# A minibinder on the helical face of the Hse1 VHS domain

The binder covered a mostly helical surface, hydrophobic in the middle and polar around the rim, on the VHS domain of Hse1, a class E vacuolar protein-sorting protein from Schizosaccharomyces pombe.

Target sequence: ATDEKNTKEKWDVIMDACDQLSSTSGDVGRNSIKFLNKRLDTANANIQLLALTLTDAIVKNCKTSIVREISSRTFTDSLLKIASDSTTHNRVRSRIAVLVNEWAEIMKKDPNMSLMQDICEKIRKLDIVDL

Starting minibinder, 68 residues: SSFLKKLQAYFRVKEAFYSGDKAARREVLREAGAEDLAEEALDADPEVDVELFDEVRRRYMKRNGIRQ

Co-folded model of the target and the binder:
């Protein structure tokens, strides 16, 4: 079993990621987010959950310039599409619903990150019950 | 070492193990220099055999020049 703080993937990778992304140029950050987006679009629940876990660590620990890439049209469209697709594993849909709600709160005061609020409203209307 | 390369390595190994495709697992074991682990790894449950995955990932990074 896994909890939020002690996922078996958490540690050296997540800490190193946040330190390196905080100290590097936007190109590395942008390409890292594009890579995660491609993994998220893979129709495999375990890969999608892993991508969501790493994305969440970035939103909560990294600088605004990197976090803004997660609020891009491409990334937010992927989140909405996956959550809306009834063939998506319910664990993935539920995780997206929880995370998007948290991310929208983090991003709400930055007008350059408004797309997250938009999909948050749409996902809430899906009434995903397995939270 | 680049964070992107570490992320790519992590997902390369994870995807092979979660694919359920033994040919995919064998290929990543070859890339990692971990073919000695094939007897265990080809039939491993990626949700249970976490330590085996971590060993394959470490070898993959080492063999591919990705600093840990």
């Amino acid at each position: 079993a896994t909890d939020e703080k002690n996922t078996k993937e958490k540690w050296d990778v997540i800490m190193d990621a946040c330190d390196q992304l905080s100290s590097t140029s936007g190109d590395v950050g942008r390409n890292s987010i594009k890579f995660l987006n491609k993994r998220l679009d893979t129709a495999n629940a375990n890969i999608q959950l892993l991508a969501l876990t790493l994305t969440d660590a970035i939103v909560k620990n990294c600088k605004t310039s990197i976090v803004r890439e997660i609020s891009s049209r491409t990334f937010t469209d992927s989140l909405l599409k996956i959550a809306s697709d009834s063939t998506t594993h319910n664990r993935v849909r539920s995780r997206i619903a929880v995370l998007v709600n948290e991310w929208a709160e983090i991003m709400k005061k930055d007008p350059n990150m408004s797309l997250m609020q938009d999909i948050c409203e749409k996902i809430r209307k899906l009434d995903i019950v397995d939270l | 070492s680049s964070f992107l390369k570490k992320l790519q390595a992590y997902f390369r190994v994870k995807e092979a193990f979660y694919s359920g495709d033994k040919a995919a697992r064998r290929e990543v074991l070859r890339e990692a220099g971990a073919e000695d682990l094939a007897e265990e790894a080809l039939d491993a449950d990626p949700e249970v055999d976490v330590e085996l995955f971590d060993e394959v990932r470490r070898r993959y990074m080492k063999r591919n020049g990705i600093r840990q």

All structures and binding outcomes described here came from computational prediction rather than measurement.

The binder's first helix lay across this surface, setting Leu7 and Phe11 against the target's Phe35 and Leu36. Its Lys6, Lys14 and Glu15 formed salt bridges with the target's Asp16, Glu9 and Arg39, respectively. Each mutant was built from, and compared with, the best design so far, called the current lead. Residues belong to the binder unless marked as the target's.

## The first helix and its flanks

Once the first mutant received methionine in place of Tyr10, glutamine in place of Tyr18, isoleucine in place of Ser19 and aspartate in place of Glu51, predicted binding strengthened. Tyr10 had rested on the target's Leu50, whereas Met10 reached its Leu54. Gln18 kept tyrosine's contact with the target's Asn46, adding a hydrogen bond to it and packing against target Ile47. Amides can both donate and accept hydrogen bonds, which makes glutamine a natural partner for asparagine.

Ile19 newly touched the target's Asn44, Lys14 and Glu47 picked up its Asn46, and position 51 stayed out of contact. No substitution could be credited alone, and all four were carried forward as the current lead.

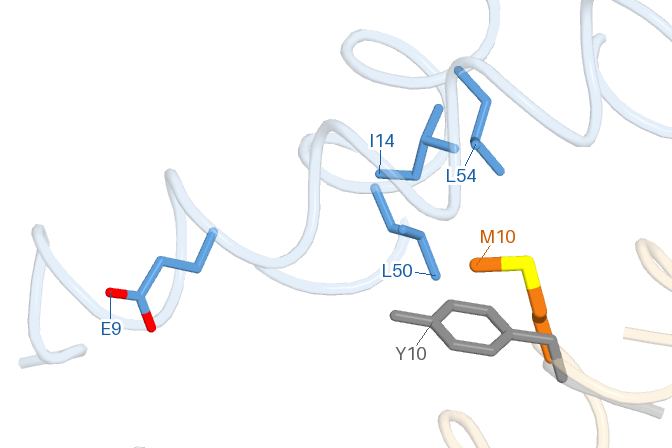
Methionine (orange) in place of Tyr10 (gray), with the target's Glu9, Ile14, Leu50 and Leu54 in blue. Each close-up shows one of several predicted models, with close polar atoms joined by dashes; the text counts only contacts that most of the models share.

With tyrosine in place of Phe3 and tryptophan in place of both Gln18 and Arg57, predicted affinity was greatly diminished. No reliable pose emerged. Phe3 had packed against the target's Ala17, Leu21 and Ser32, where an extra hydroxyl may have been hard to bury, and tryptophan lacked the amide that had paired with target Asn46.

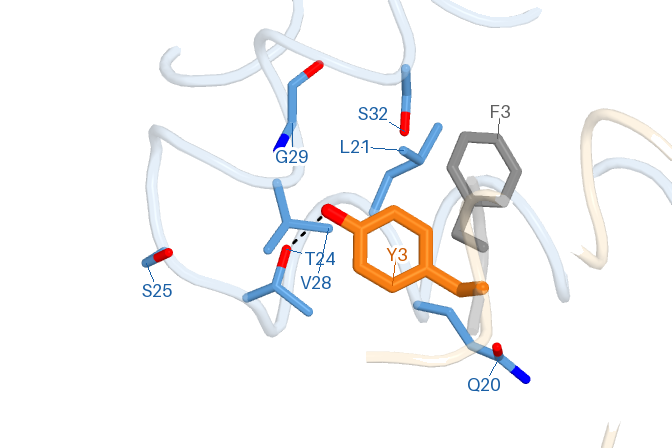
Tyrosine in place of Phe3, near the target's Gln20, Leu21, Val28 and Ser32.

When it included arginine in place of Gln8, tyrosine in place of Met10 and aspartate in place of Glu47, the binder was expected to fall far short of the current lead. The old residues had contacted the target's Phe35, Leu54 and Asn46, respectively, but the mutant could not be placed with confidence. Rigid tyrosine perhaps fitted less readily than flexible methionine, although the starting design had accommodated it.

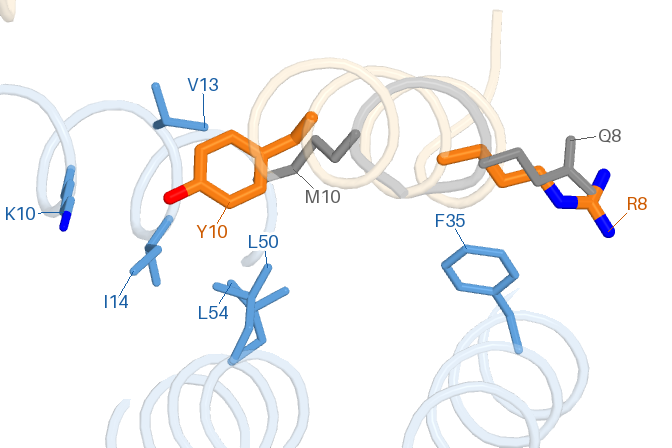
Tyrosine in place of Met10 and arginine in place of Gln8, with the target's Val13, Phe35, Leu50 and Leu54.

The mutant with threonine in place of Asp21, aspartate in place of Glu47 and asparagine in place of Asp54 was probably indistinguishable from the current lead in predicted affinity. Position 21 remained out of contact, Asp47 preserved the hydrogen bond to target Asn46, and Asn54 gained one to target Glu9. Polar contacts also appeared at the target's Gln20 and Asp16. Exposed hydrogen bonds compete with water, which may explain the lack of benefit, and the lead stayed unchanged.

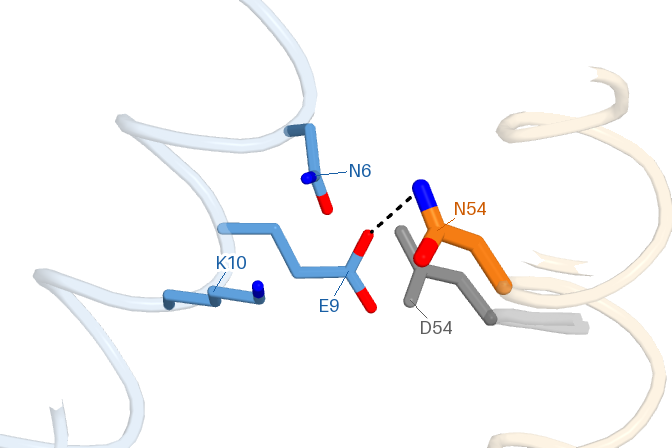
Asparagine in place of Asp54, beside the target's Asn6, Glu9 and Lys10.

Leucine in place of both Lys14 and Glu15, with glycine in place of Gln18, led to a predicted loss of affinity. The salt bridge to the target's Arg39 and the hydrogen bond to its Asn46 disappeared, and the binder settled differently. Leu14 now met target Ser32, Leu15 met target Ala17, Gln20 and Leu21, and Gly18 only grazed the surface. The polar side chains had probably helped hold the helix in register, since they need specific partners in a way leucine does not.

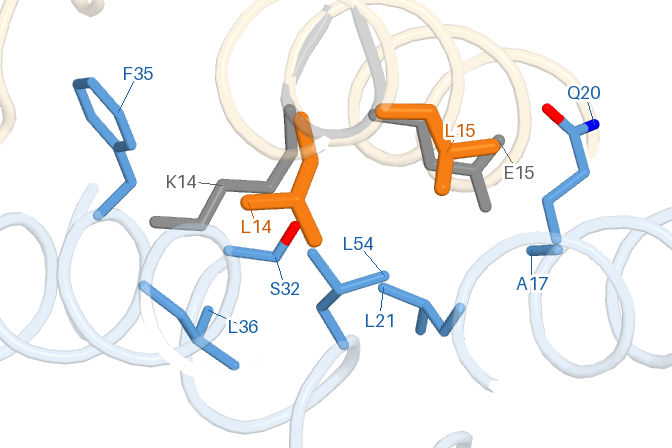
Leucines in place of Lys14 and Glu15, with the old binder overlaid on the new pose near the target's Ala17, Gln20, Leu21 and Ser32.

Once leucine stood in place of Phe11, serine in place of Ile19, aspartate in place of Glu47 and glutamate in place of Arg58, the modelled interaction weakened sharply, leaving no dependable pose. Phe11 had nestled among the target's Phe35, Leu36, Arg39, Ile47, Leu50, Ala51 and Leu54. The smaller leucine plausibly underfilled this site, though the other substitutions, including the removal of Ile19 from target Asn44, may have contributed.

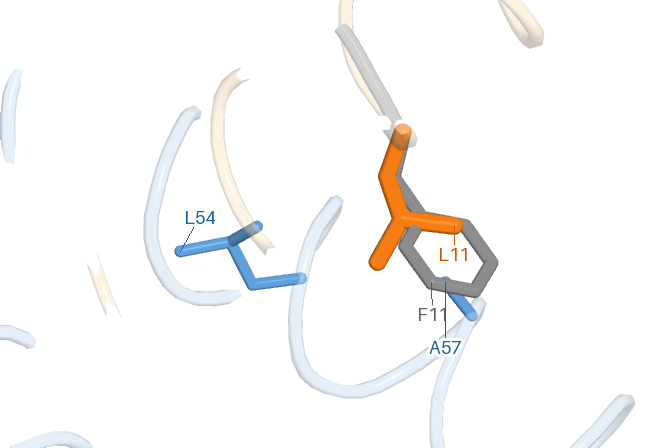
Leucine in place of Phe11, with the old binder overlaid on the new pose near the target's Leu54 and Ala57.

## The rim beside the fourth helix

With glutamate in place of Asp54, predicted affinity was roughly retained. Aspartate had made no steady contact, while the longer glutamate hydrogen-bonded to the target's Asn6, and Ser2 bonded to its Gln20. Possibly offsetting this, Arg57 approached the like-charged target Lys10, and packing was lost between Leu4 and target Asn31 and between Lys14 and target Leu50. The substitution was not kept.

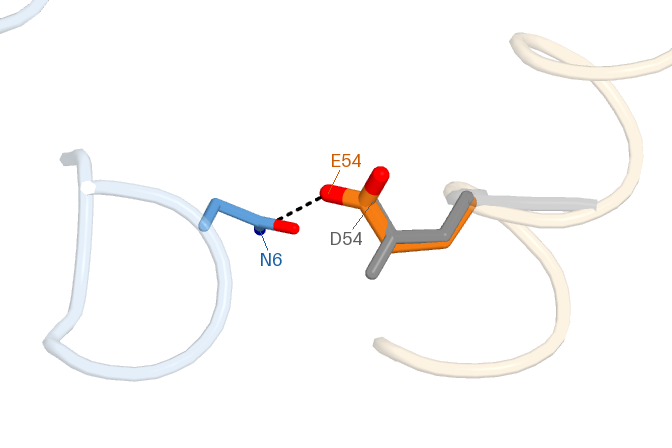
Glutamate in place of Asp54, with the old binder overlaid on the new pose beside the target's Asn6.

Carrying tryptophan in place of Glu47, the binder was predicted to track the current lead closely. This loop position traded its hydrogen bond to the target's Asn46 for packing across target Thr2, Ala45, Asn46, Leu49, His89 and Arg91, plus a backbone hydrogen bond with target Lys5. The contacts did not explain why so broad a footprint brought no gain, and Glu47 stayed.

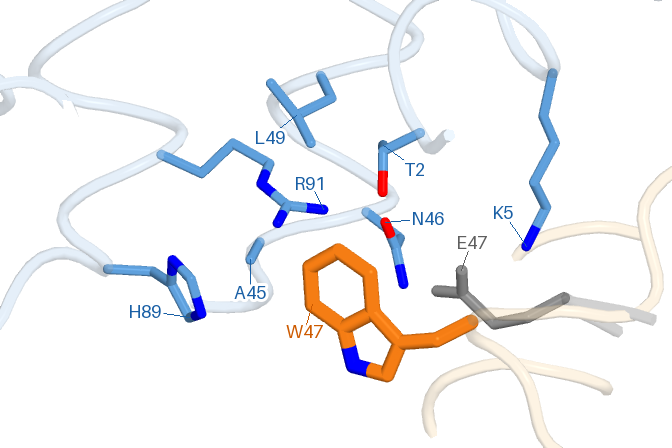
Tryptophan in place of Glu47, among the target's Thr2, Lys5, Asn46, Leu49, His89 and Arg91.

## The amino-terminal turns

The mutant with asparagine in place of Ser2, lysine in place of Gln8 and isoleucine in place of Phe53 was computed to be probably tighter than the current lead. Like serine, Asn2 only brushed the target's Gln20, now also skimming its Asp16. Lys8 took over glutamine's packing on target Phe35, a role suited to its long hydrocarbon stem, and position 53 stayed off the interface. Elsewhere, Phe3 gained a backbone hydrogen bond with target Gln20, and Lys6 a salt bridge with target Asp16. The benefit may therefore have been indirect, and all three substitutions entered the lead.

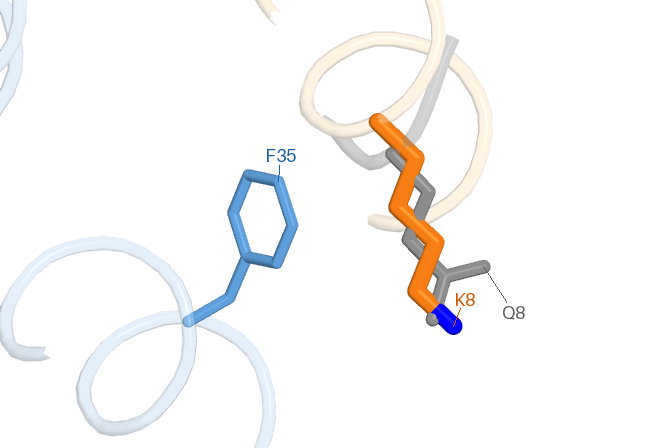
Lysine in place of Gln8, beside the target's Phe35.

Leucine in place of Phe3 produced a predicted gain in affinity. The ring had contacted the target's Ala17, Leu21 and Ser32, whereas leucine sat on its Asp16 and Ala17. Met10 gained packing on target Glu9, while Leu4 left target Ser32. A compact side chain may have let this end of the helix seat more comfortably. This mutant became the current lead.

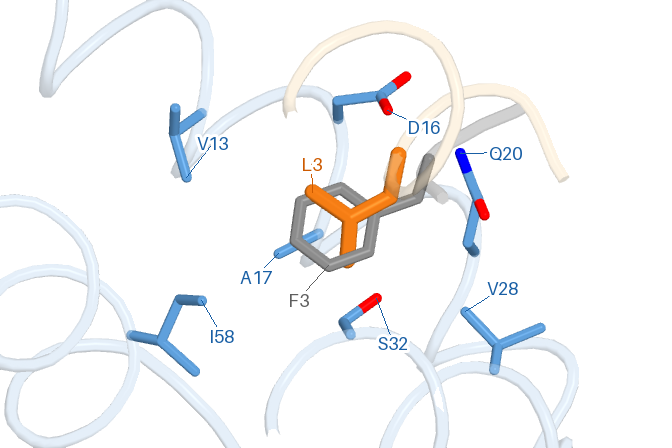
Leucine in place of Phe3, near the target's Asp16, Ala17, Gln20 and Ser32.

After the introduction of serine in place of both Asn2 and Ile19, phenylalanine in place of Leu3 and alanine in place of Val13, predicted binding weakened greatly. No trustworthy pose remained. In the lead, Asn2 had hydrogen-bonded to the target's Asp16 and Ile19 had touched its Asn44. Giving up Leu3 probably hurt, and Val13, though not a steady contact, may have supported the binder's own fold.

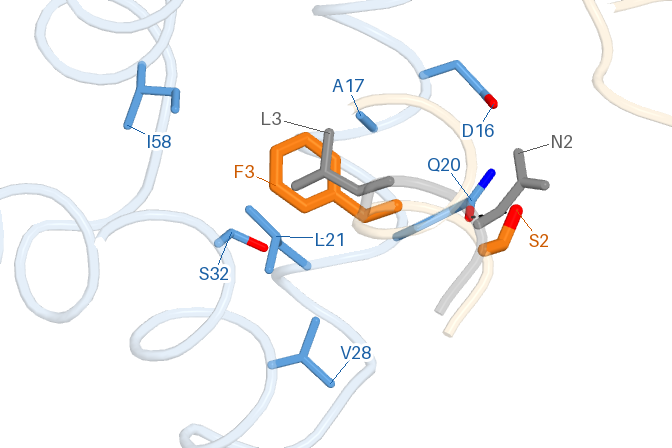
Phenylalanine in place of Leu3 and serine in place of Asn2, with the target's Asp16, Ala17, Gln20 and Leu21.

## Along the length of the binding helix

With glycine in place of Lys8, alanine in place of Gln18 and glutamate in place of Asp54, computed affinity was much reduced. The pose was uncertain, but glycine had no side chain to offer the target's Phe35 and tends to destabilize helices, while alanine could not reproduce the hydrogen bond to target Asn46. Asp54 had been touching target Lys5, though glutamate's earlier neutrality made it a weaker suspect.

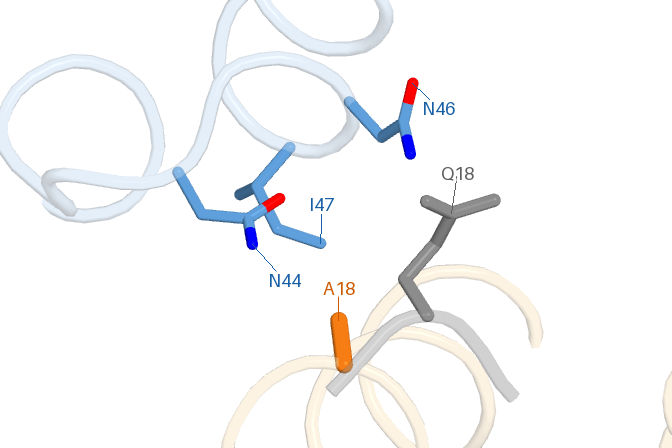
Alanine in place of Gln18, beside the target's Asn44, Asn46 and Ile47.

As long as it carried tyrosine in place of both Ser1 and Gln18, with methionine in place of Leu4, the binder was expected to trail the lead badly. Ser1 and Gln18 had hydrogen-bonded to the target's Gln20 and Asn46, and Leu4 had lain against its Asn31 and Phe35. With both ends of the helix altered and no convincing placement, the cause remained unresolved.

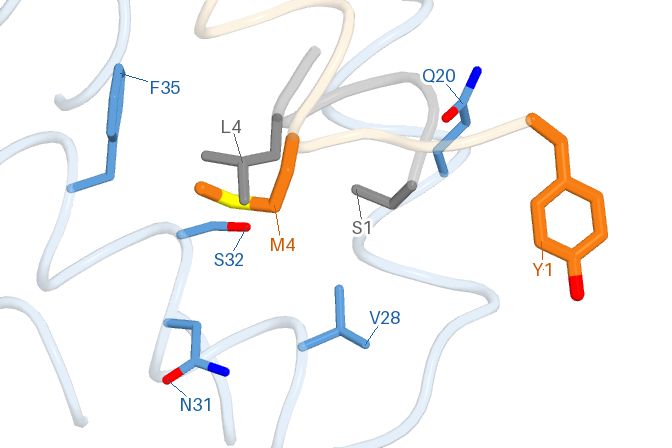
Methionine in place of Leu4 and tyrosine in place of Ser1, near the target's Gln20, Asn31 and Phe35.

Serine in place of Asn2, glycine in place of Gln18 and phenylalanine in place of Pro46 gave a mutant flagged in prediction as probably far looser. Its position on the target was unclear. The side chains that had bonded to the target's Asp16 and Asn46 were gone, and losing the noncontacting proline may have slackened its loop.

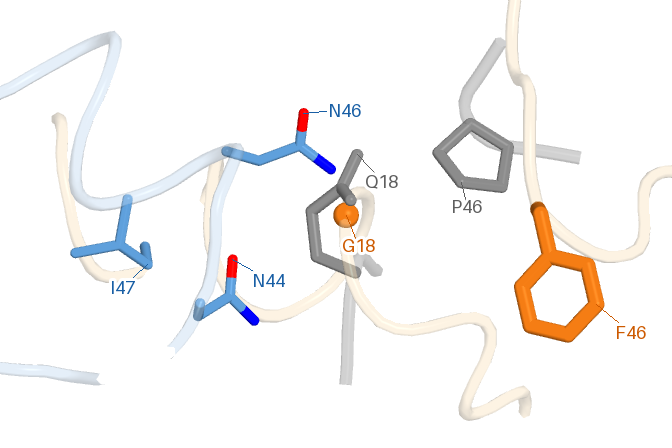
Glycine in place of Gln18 and phenylalanine in place of Pro46, with the target's Asn44, Asn46 and Ile47.

Phenylalanine in place of Leu3, glutamate in place of Lys8, aspartate in place of Glu47 and asparagine in place of Asp54 brought a predicted loss of affinity. Phe3 spread over the target's Ala17, Gln20, Ser32 and Ile58 but left its Asp16, as did the hydrogen bond from Asn2. Glu8 still lay on target Phe35, Asp47 scarcely reached target Asn46, and Asn54 bonded to target Glu9. The result agreed with a preference for Leu3 without isolating it.

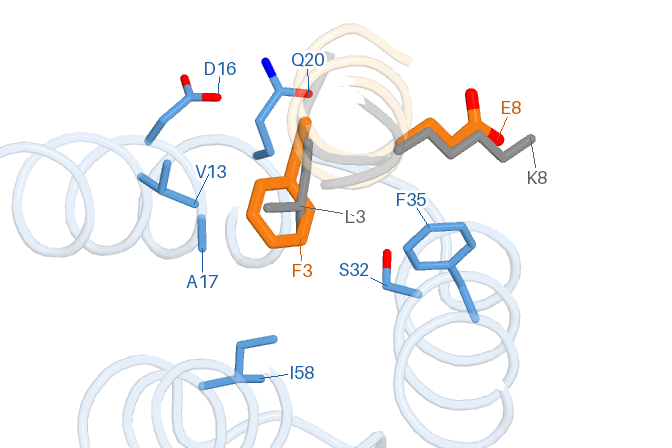
Phenylalanine in place of Leu3 and glutamate in place of Lys8, near the target's Ala17, Gln20, Ser32, Phe35 and Ile58.

Once tyrosine alone was put in place of Leu4, the predicted interaction weakened severely. Tyr4 still packed against the target's Asn31 and Phe35, but its neighbours shifted. Asn2 and Leu3 lost their contacts with the target's Asp16 and gained its Gln20 and Leu21, while Met10 left target Glu9. Lys6 gained a hydrogen bond to the backbone of target Asp16. The larger ring may have nudged the helix out of its preferred seat.

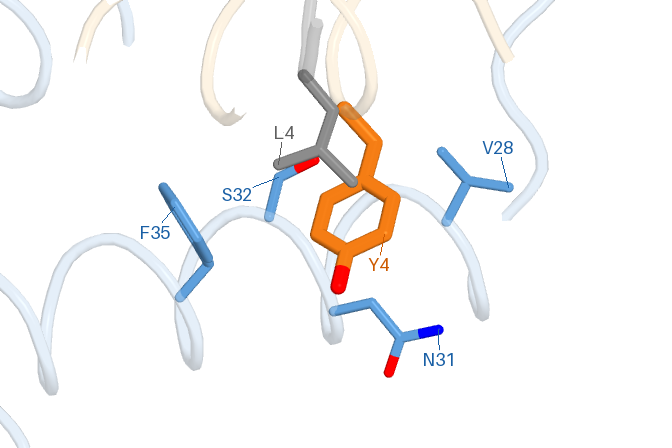
Tyrosine in place of Leu4, beside the target's Val28, Asn31, Ser32 and Phe35.

With tyrosine in place of both Leu4 and Gln18, tryptophan in place of Met10 and glutamine in place of Val50, predicted affinity fell steeply. No credible pose was found. Tyr4 had already been costly alone, and tryptophan may have crowded the space methionine occupied among the target's Glu9, Val13 and Leu54. Val50 had made no steady contact.

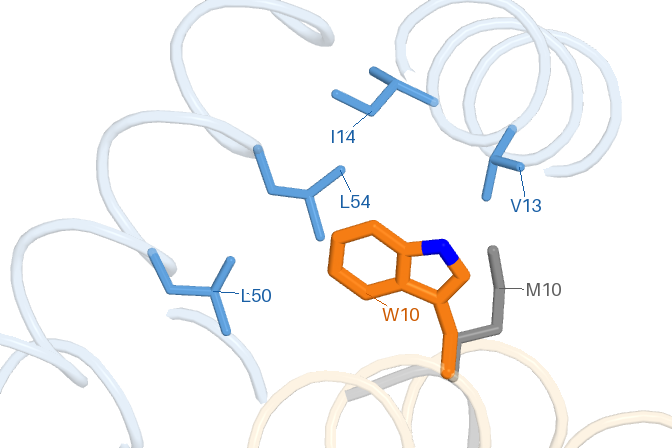
Tryptophan in place of Met10, with the old binder overlaid on the new pose near the target's Val13, Ile14, Leu50 and Leu54.

Bearing tyrosine in place of Met10, alanine in place of Gln18 and aspartate in place of Glu47, the binder was predicted to underperform the lead by a wide margin, and its placement was unreliable. It altered the packing at the target's Leu54 and both hydrogen-bond partners of its Asn46, so several losses may have compounded.

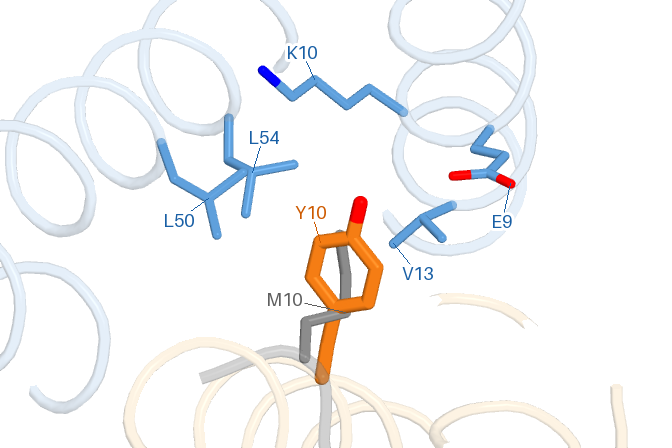
Tyrosine in place of Met10, among the target's Glu9, Lys10, Val13, Leu50 and Leu54.

## The interface as a whole

The best design was the mutant that introduced Leu3, which also carried Asn2, Lys8, Met10, Gln18, Ile19, Asp51 and Ile53. It was predicted to bind far better than the starting design, with moderate confidence in the modelled interface.

Final sequence: SNLLKKLKAMFRVKEAFQIGDKAARREVLREAGAEDLAEEALDADPEVDVDLIDEVRRRYMKRNGIRQ

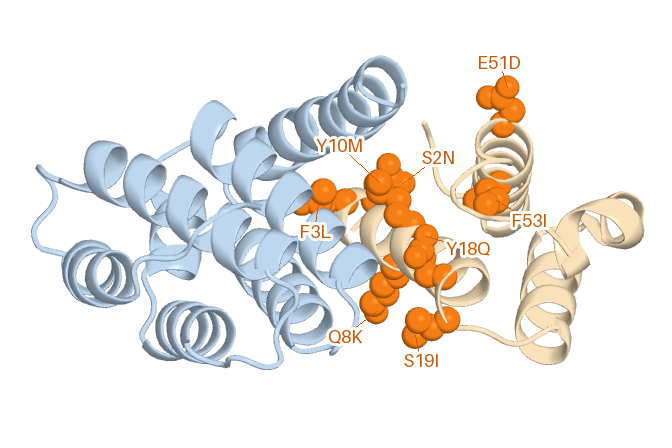
The final complex, with the target pale blue, the binder pale orange and side chains that differ from the start as orange spheres.

The predictions favored a helix with a hydrophobic centre: Phe11 amid the target's Phe35, Leu36, Leu50 and Leu54, flanked by Leu7 and flexible Met10. The cleanest evidence came from single substitutions, which favored leucine over phenylalanine at position 3 and over tyrosine at position 4. Around this centre, the preferred design paired Asn2 with the target's Asp16, Glu15 with its Arg39 and Gln18 with its Asn46, while Lys8, Lys14 and Ile19 supplied packing. Support for those positions, and for Met10 and Phe11, came only from combined substitutions, and Leu7 was never varied.

The predictions argued against those aromatic rings at positions 3 and 4 and, less directly, against shrinking Phe11, enlarging Met10 or stripping the polar groups from positions 14, 15 and 18. Extra rim contacts from positions 47 and 54 brought no predicted gain. The modelled surface favored hydrophobic side chains of fitting size along the first helix, held in register by polar partners at either end.